# Swapping side chains on a nanobody against a GYD domain protein

The target was a GYD domain-containing protein from Chloroflexota.

Target sequence: MPKYVTLFNFTSQGITEVKTSPGRMKAAKEGIEALGGTMTEFLVTMGRYDGVVSYELPDDETAAMFLLKTGALGFVSTETMRAFDVDEFEGITDKI

Starting nanobody: EVQLVESGGGLVQPGGSLRLSCAASGRTFGANLMGWYRQAPGKGRELVAGIVTDVGRTGYADSVKGRFTISRDNAKNTLYLQMNSLRPEDTAVYYCAFPKFVGMFPPPDEDEYWGQGTLVTVSS

Backbone model:
């Protein structure tokens, strides 16, 4: 199953409602599961980014839909990367 | 203008099966996500299963994987939940909902369509 890493920042709208974030973070796990995926990690961070989410979804089209719905809320802005764990990456390097 | 009506709940023994139906009327959206949720007495509402309506892709909460199956009949605009190997902890009011998924920071569910619910009781 494809893996993704998303970095996010709260928008101006999102920061004014930041107290709702813990409940929304919990609900995100259910959303990913309903799409057939798994959420591995959801962390709030300090620094350039406000947090990071690691997750799996069945395909890129499902991930794109999930990310577009995320962005349409106006609560966060995101940067997303398709990710490979060490075993997956070894499978890739074995073929070069 | 979307109306959702759940049916199929009832009393069943542990290990038994039930099939829930959700009849949707009014306007339905193409690549939208629909889902089944449940609320046990004194607890919050939780996801059970979801389906991406156009492609039929499904997802399940860990507590029901392998026991429950979500499906949709496009001709009848009806969402189903087949519940097998039922346990006492599955006792809850079951709701269908549309639309559910809004991303990583989903808003409160005030903007979603919900049915009235159907009670499932699993008891000997």
């Amino acid at each position: 199953m494809p893996k993704y890493v998303t970095l996010f920042n709260f928008t101006s709208q999102g920061i004014t409602e930041v107290k709702t974030s813990p409940g929304r973070m919990k609900a995100a796990k259910e959303g990913i599961e309903a799409l057939g995926g798994t959420m591995t990690e959801f962390l709030v961070t300090m620094g350039r980014y406000d947090g990071v989410v690691s997750y799996e979804l069945p395909d890129d089209e499902t991930a794109a839909m999930f990310l577009l719905k995320t962005g349409a809320l106006g609560f966060v802005s995101t940067e997303t990367m398709r990710a490979f764990d060490v075993d997956e990456f070894e499978g890739i390097t074995d073929k070069i | 203008e979307v109306q959702l009506v759940e049916s199929g709940g009832g009393l069943v023994q542990p290990g038994g099966s039930l099939r829930l139906s959700c009849a949707a009327s009014g306007r339905t959206f193409g690549a939208n996500l629909m889902g089944w949720y449940r609320q046990a007495p004194g607890k919050g509402r939780e996801l059970v299963a979801g389906i991406v309506t156009d492609v039929g892709r499904t997802g399940y909460a860990d507590s029901v994987k392998g026991r429950f199956t979500i499906s949709r009949d496009n001709a009848k605009n009806t969402l189903y939940l087949q519940m097998n190997s039922l346990r006492p902890e599955d006792t809850a009011v079951y709701y269908c909902a549309f639309p559910k998924f809004v991303g990583m920071f989903p808003p409160p569910d005030e903007d979603e369509y919900w049915g009235q619910g159907t009670l499932v009781t699993v008891s000997s």

Every structure and binding outcome here was predicted by computer, not measured.

## Step 1: Gly59 and Phe105

With Gly59 to Asn and Phe105 to Arg applied to the binder, predicted binding went down. Phe105, in CDR3, had sat among the target's Phe8, Phe10, Met25, Phe42 and Val76, an oily pocket that would be a costly home for a charge. Gly59, in CDR2, had made a backbone hydrogen bond with target Ala34. The variant could not be placed reliably on the target, and either swap could have been responsible.

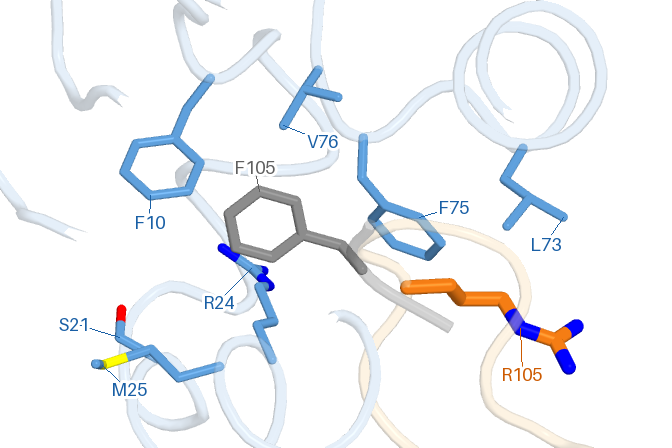
Binder Phe105 to Arg near target Phe10, Met25 and Val76, with the old side chain gray, the new one orange and target residues blue. Throughout, dashed lines are the polar contacts of just the one model drawn; a bond that most other predictions lack is treated as absent in the text.

## Step 2: Gly50, Val102 and Pro107

If tested together, Gly50 to Ile, Val102 to Ile and Pro107 to Asp were expected to come out behind the incumbent, the best design so far and still the starting one. Binder Gly50 and Val102 had only grazed the target, whereas Pro107 had rested against target Leu73. No dependable complex emerged, but aspartate may have both loosened CDR3 and brought a charge against that leucine.

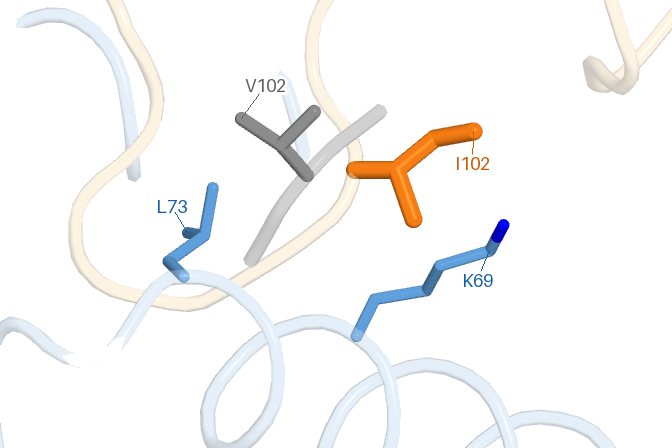
Binder Val102 to Ile, with target Lys69 and Leu73.

## Step 3: Arg57 and Pro107

The binder bearing Arg57 to Phe and Pro107 to Asp underperformed the incumbent in the prediction. Arg57, in CDR2, had formed a salt bridge with target Asp59 and a hydrogen bond with target Thr62, neither of which a phenyl ring can supply. The proline against target Leu73 was also gone again. With the variant's placement uncertain, both losses remained plausible causes.

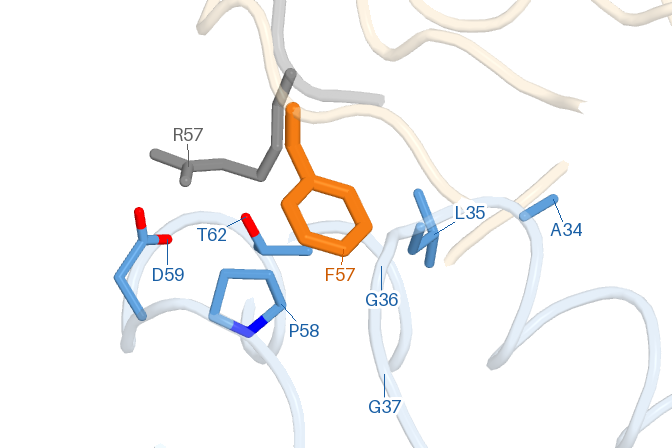
Binder Arg57 to Phe, overlaid on the incumbent's pose, with target Pro58, Asp59 and Thr62.

## Step 4: Gly50 and Pro106

Gly50 to Ser with Pro106 to Val was predicted to be detrimental to binding relative to the incumbent. Binder Pro106 had lain against the target helix carrying Arg24, Ala27 and Ala28. Valine is also nonpolar but lacks the ring that restrains the backbone, so it may have held the neighboring Phe105 less firmly. There was no trustworthy structure to check this against.

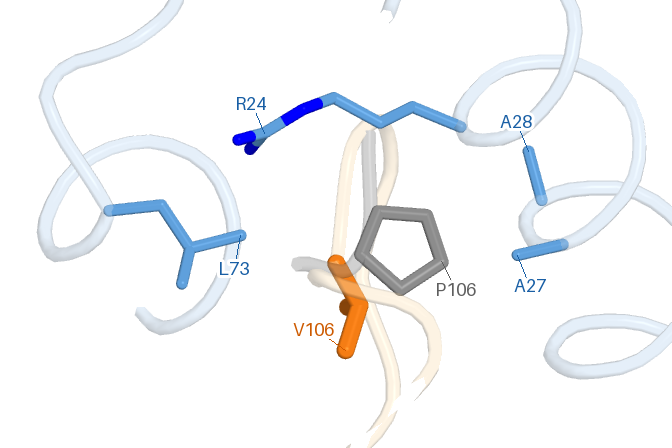
Binder Pro106 to Val, with target Arg24, Ala27 and Ala28.

## Step 5: Ala31, Arg57 and Gly103

When Ala31 to Tyr, Arg57 to Tyr and Gly103 to Asp were applied, computed binding fell. Binder Ala31 had no lasting contact, but tyrosine at 57 gave up the charge that paired with target Asp59. Binder Gly103 had skimmed target Ala28, Phe66 and Thr70, where an acid might be both cramped and short of water. The complex was too uncertain to confirm either idea.

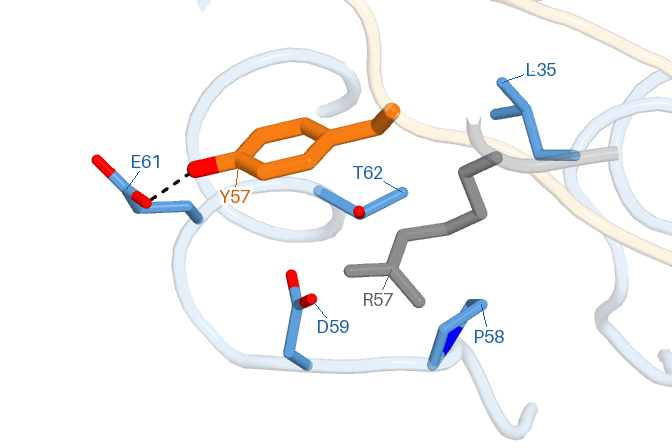
Binder Arg57 to Tyr, with target Asp59, Glu61 and Thr62.

## Step 6: Gly50, Arg57, Val102 and Met104

If tested, the combination of Gly50 to Met, Arg57 to Thr, Val102 to Ile and Met104 to Ser was expected to trail the incumbent. Binder Met104 had reached into a pocket lined by target Thr6, Val53, Tyr55, Phe66 and Thr70. Short, polar serine probably could not fill it, and threonine could not keep the arginine's salt bridge. No convincing binding arrangement was found.

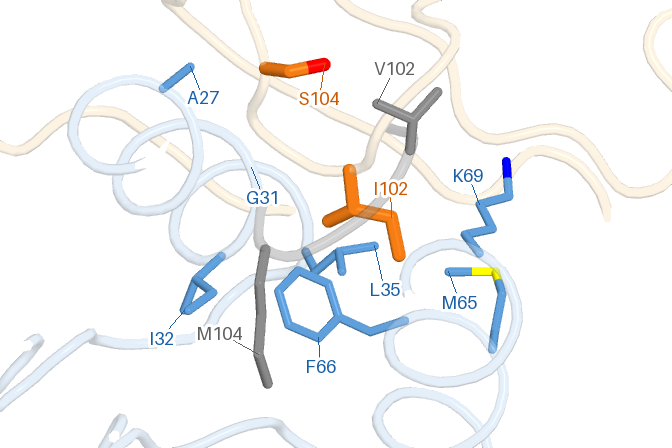
Binder Met104 to Ser and Val102 to Ile, overlaid on the incumbent's pose, with target Leu35, Phe66 and Lys69.

## Step 7: Leu33, Phe101 and Gly103

The binder bearing Leu33 to Tyr, Phe101 to Gln and Gly103 to Ile was predicted to underperform the incumbent. Leu33, in CDR1, had leaned on target Ala34, while the two CDR3 residues made only glancing contacts. The variant's position was unresolved, but this second setback involving binder Gly103 suggested that the loop might need glycine's small size or backbone freedom.

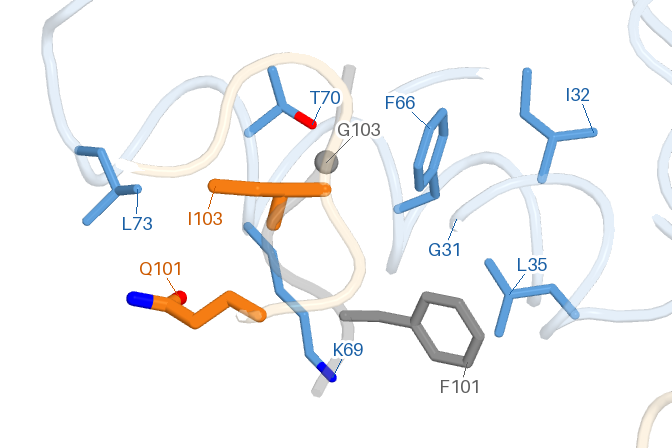
Binder Gly103 to Ile and Phe101 to Gln, with target Phe66, Lys69 and Thr70.

## Step 8: Phe29, Arg57 and Pro99

Together, Phe29 to Ser, Arg57 to Ile and Pro99 to Arg were predicted to benefit binding, and this variant became the incumbent. Where proline had no stable contact, binder Arg99 formed a salt bridge with target Glu30. Ile57 gave up the bridge to target Asp59 and settled against target Leu35, while position 29 stayed out of the interface.

Elsewhere, binder Phe101 gained target Phe66, although Phe105 and Pro106 lost their packing against target Phe10 and Arg24, respectively. The new charge pair was an attractive explanation, but the three swaps were not separated.

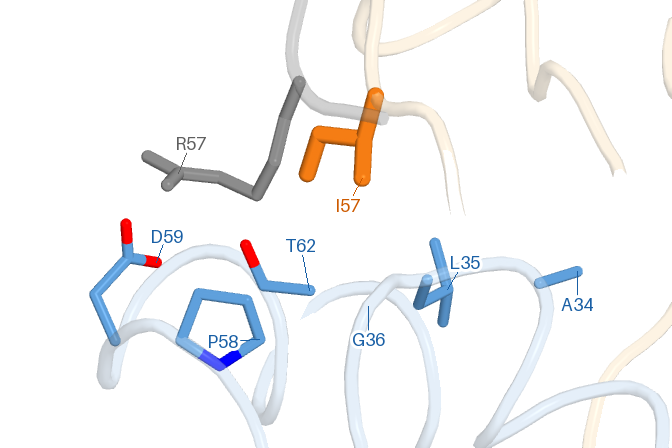
Binder Arg57 to Ile, with target Leu35, Asp59 and Thr62.

## Step 9: Thr58, Pro106 and Pro107

With Thr58 to Lys, Pro106 to His and Pro107 to Leu applied, predicted binding dropped below the incumbent's. Binder Thr58 had been peripheral, but the two prolines had met target Ala27 and Leu73. Removing both may have relaxed the loop next to binder Phe105, though the variant gave no reliable complex to inspect.

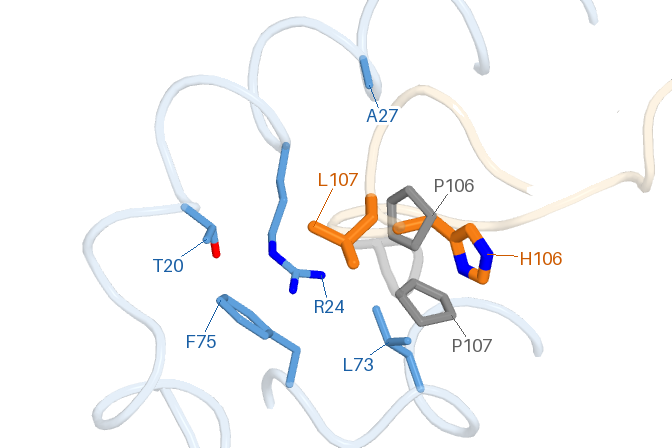
Binder Pro106 to His and Pro107 to Leu, with target Arg24, Ala27 and Leu73.

## Step 10: Ile57, Thr58, Phe101 and Glu112

If tested together, Ile57 to Lys, Thr58 to Ser, Phe101 to Tyr and Glu112 to Ile were expected to come out ahead of the incumbent, and all four were carried forward. Binder Lys57 kept the contact with target Leu35, added Thr62 and restored the salt bridge to Asp59. A hydrocarbon stem with a positive tip seemed well suited to that partly oily, partly acidic patch.

Binder Tyr101 moved from the surface around target Leu35 and Phe66 to Leu73, Ser58 remained marginal, and Ile112 made no lasting contact. Binder Asn32 also gained a hydrogen bond to target Lys69, and binder Val55 and Val102 picked up target Leu35 and Phe66, respectively. The benefit may therefore have been shared widely.

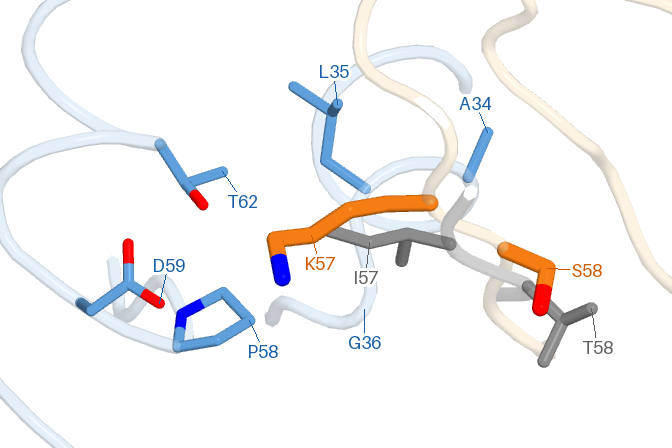
Binder Ile57 to Lys and Thr58 to Ser, with target Leu35, Asp59 and Thr62.

## Step 11: Lys57, Val102 and Gly103

The binder bearing Lys57 to Trp, Val102 to Ile and Gly103 to Leu underperformed the incumbent by a wide predicted margin. Tryptophan could not form the salt bridge to target Asp59, and the other swaps added bulk where CDR3 already ran close to target Phe66. Crowding and lost charge pairing were only inferences, since no clear binding mode emerged.

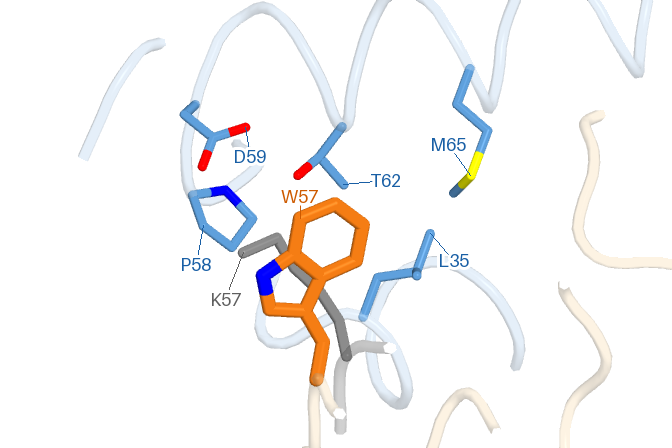
Binder Lys57 to Trp, with target Leu35, Asp59 and Met65.

## Step 12: Ser58, Tyr101 and Pro106

Ser58 to Thr, Tyr101 to Phe and Pro106 to Ala were jointly predicted to be detrimental relative to the incumbent. Binder Phe101 lay against target Lys69 instead of Leu73, and Ala106 only brushed the helix on which proline had rested. The contacts that binder Asn32, Val55 and Val102 had gained in step 10 disappeared. Because Lys57 was still present, it apparently could not secure those contacts alone.

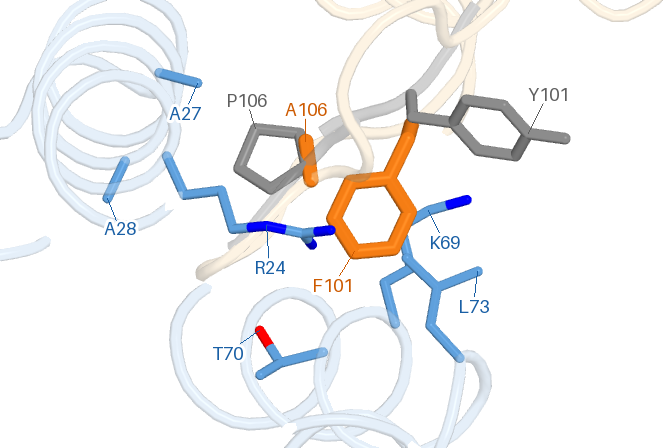
Binder Tyr101 to Phe and Pro106 to Ala, with target Ala27, Lys69 and Leu73.

## Step 13: Gly50, Tyr101, Met104 and Pro106

When Gly50 to Leu, Tyr101 to Ala, Met104 to Ala and Pro106 to Asp were applied, computed binding fell steeply. The alanines removed the side chains that had covered target Leu73 and filled the pocket around Val53, while aspartate put a charge where proline had met target Ala27. The variant could not be positioned with confidence, perhaps because so much nonpolar surface vanished at once.

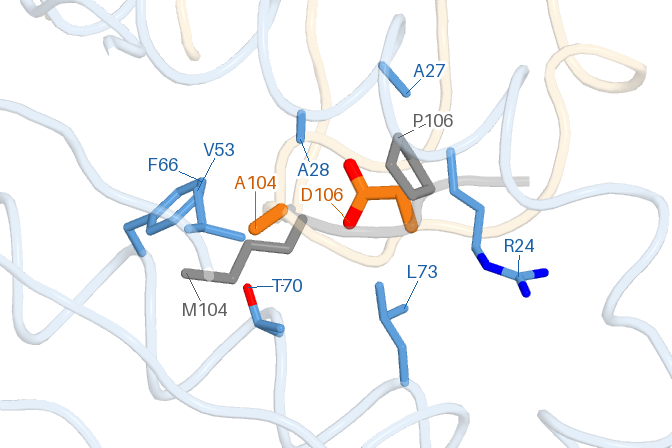
Binder Met104 to Ala and Pro106 to Asp, with target Ala27, Val53 and Phe66.

## Step 14: Asn32, Asp54 and Val102

If tested together, Asn32 to His, Asp54 to His and Val102 to Ala were expected to come out level with the incumbent, which was retained. Target Lys69 lost its hydrogen bond with binder Asn32 and its salt bridge with Asp54, and the smaller Ala102 made only light contact. Target Glu30 also lost its bonds to binder Tyr37 and Arg99. Binder Tyr101 may have compensated by nestling against target Gly31 and Leu35 and hydrogen bonding to the Gly31 backbone.

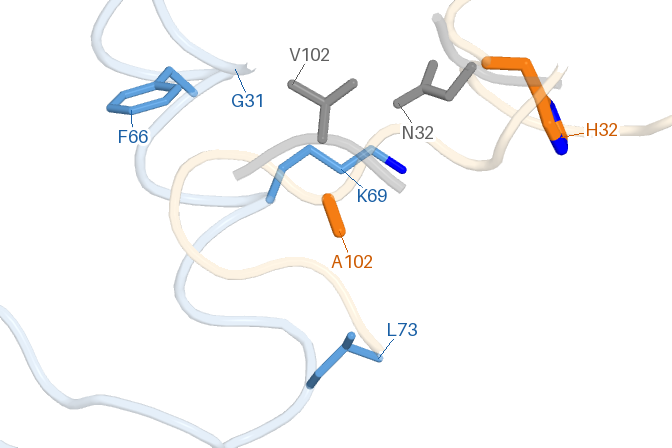
Binder Val102 to Ala and Asn32 to His, with target Gly31, Phe66 and Lys69.

## Step 15: Met34 and Met104

The binder bearing Met34 to Leu and Met104 to Leu outperformed the incumbent in the prediction and replaced it. Leu104 no longer reached target Tyr55 but kept Thr6, Val53, Phe66 and Thr70, including the backbone hydrogen bond to Thr70. Leucine has fewer rotatable bonds than methionine, so it may have occupied the pocket at less cost in freedom.

Binder Pro106 gained target Ala28, while Asn32 lost its bond to target Lys69. Binder Leu34 stayed out of the interface but could have contributed indirectly.

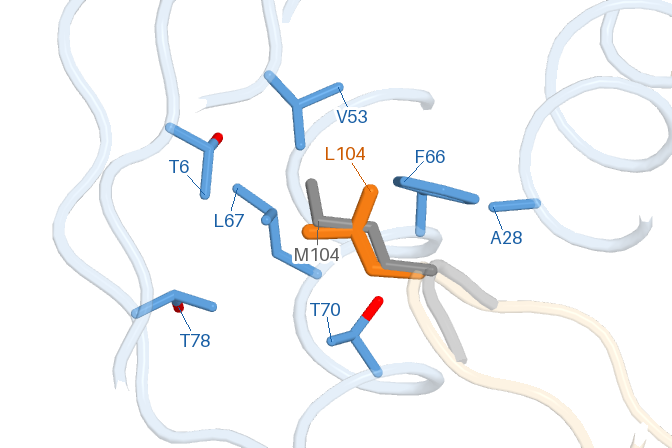
Binder Met104 to Leu, with target Thr6, Val53, Phe66 and Thr70.

## Step 16: Leu33, Ser58, Leu104 and Pro108

Leu33 to His, Ser58 to Asp, Leu104 to Met and Pro108 to Tyr were together predicted to be strongly detrimental. Binder His33 had only a slight hold on target Ala34, although Asp58 gained a backbone hydrogen bond there. Met104 still filled its pocket, and Tyr108 met target Thr20, Gly23 and Arg24 just as proline had. These contacts did not explain so large a drop.

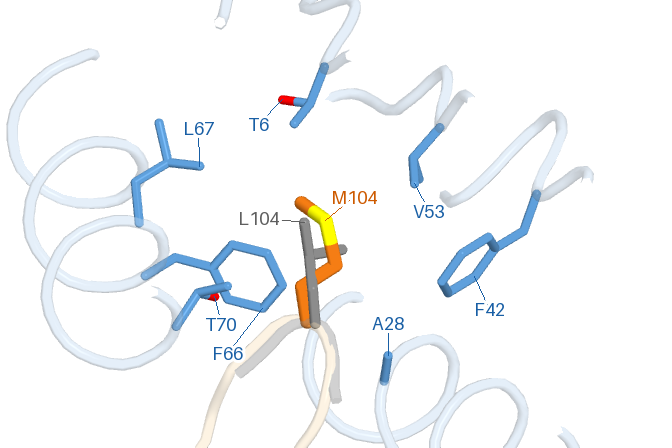
Binder Leu104 to Met, with target Phe42, Val53 and Phe66.

## Step 17: Ala31, Leu104 and Asp111

With Ala31 to Leu, Leu104 to Met and Asp111 to Asn applied, predicted binding stayed about flat, and the incumbent was kept. Binder positions 31 and 111 had no stable contact before or after. Met104 traded target Thr6 for Ala28, adding a backbone hydrogen bond, while binder Pro106 lost that same alanine. Methionine thus appeared acceptable, making it unlikely to be the sole cause of the drop in step 16.

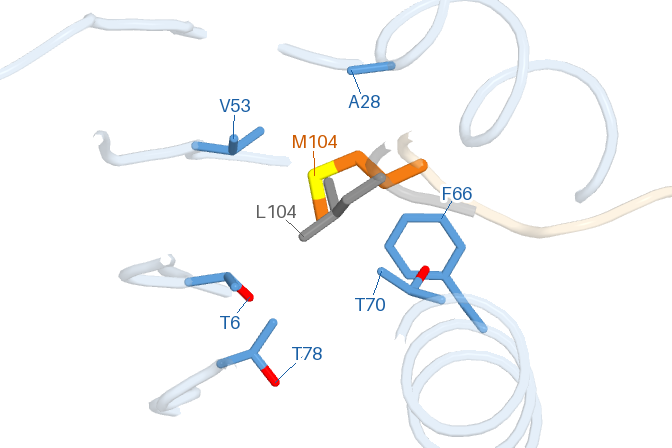
Binder Leu104 to Met, with target Thr6, Ala28 and Thr70.

## Step 18: Gly59 and Arg99

If tested, Gly59 to Ser with Arg99 to Leu was expected to come out far behind the incumbent. Leucine could not maintain the salt bridge to target Glu30, and a side chain at binder position 59 may have disturbed the close backbone pairing with target Ala34. No credible complex emerged, and the two effects could not be told apart.

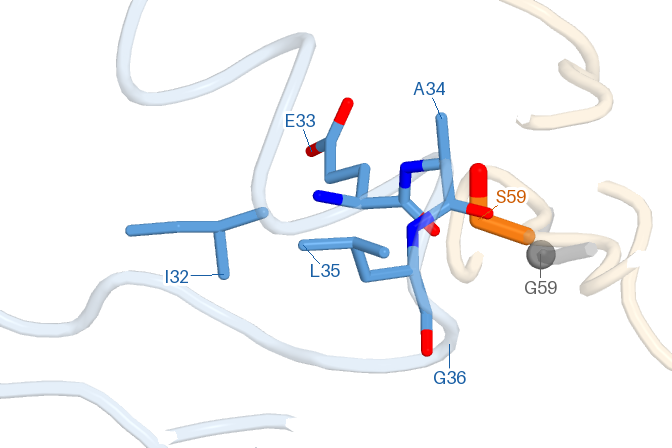
Binder Gly59 to Ser, overlaid on the incumbent's pose, with target Glu33, Ala34 and Leu35.

## The final design and what the target favored

The best design came from step 15: EVQLVESGGGLVQPGGSLRLSCAASGRTSGANLLGWYRQAPGKGRELVAGIVTDVGKSGYADSVKGRFTISRDNAKNTLYLQMNSLRPEDTAVYYCAFRKYVGLFPPPDEDIYWGQGTLVTVSS

It carried Phe29 to Ser, Met34 to Leu, Arg57 to Lys, Thr58 to Ser, Pro99 to Arg, Phe101 to Tyr, Met104 to Leu and Glu112 to Ile. Its predicted binding was far better than the starting design's, with moderate confidence in the modelled interface.

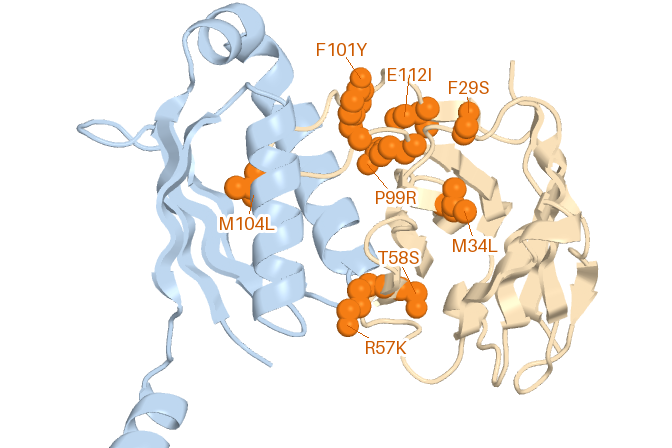
The final complex, with the target pale blue, the binder pale orange and side chains that differ from the start as orange spheres.

The predictions favored a hydrophobic CDR3 at the heart of the interface: Phe105 in the target's aromatic pocket, and leucine or methionine at 104 against target Val53 and Phe66. Around these, they favored keeping Gly103 and the prolines at 106 to 108, probably for loop shape as well as contact, with Tyr101 beside target Leu73.

At the rim, they favored complementary charges, with binder Arg99 facing target Glu30 and Lys57 facing target Asp59, plus binder Gly59 backbone to backbone with target Ala34. Individual salt bridges seemed negotiable when other contacts appeared, as in steps 8 and 14.

They disfavored designs with a charge at binder positions 105 to 107, a small residue at 104, an aromatic ring at 57, or replacements for the glycines at 50, 59 and 103. Since every swap was tried alongside others, these preferences were inferred from combinations and were not established one residue at a time.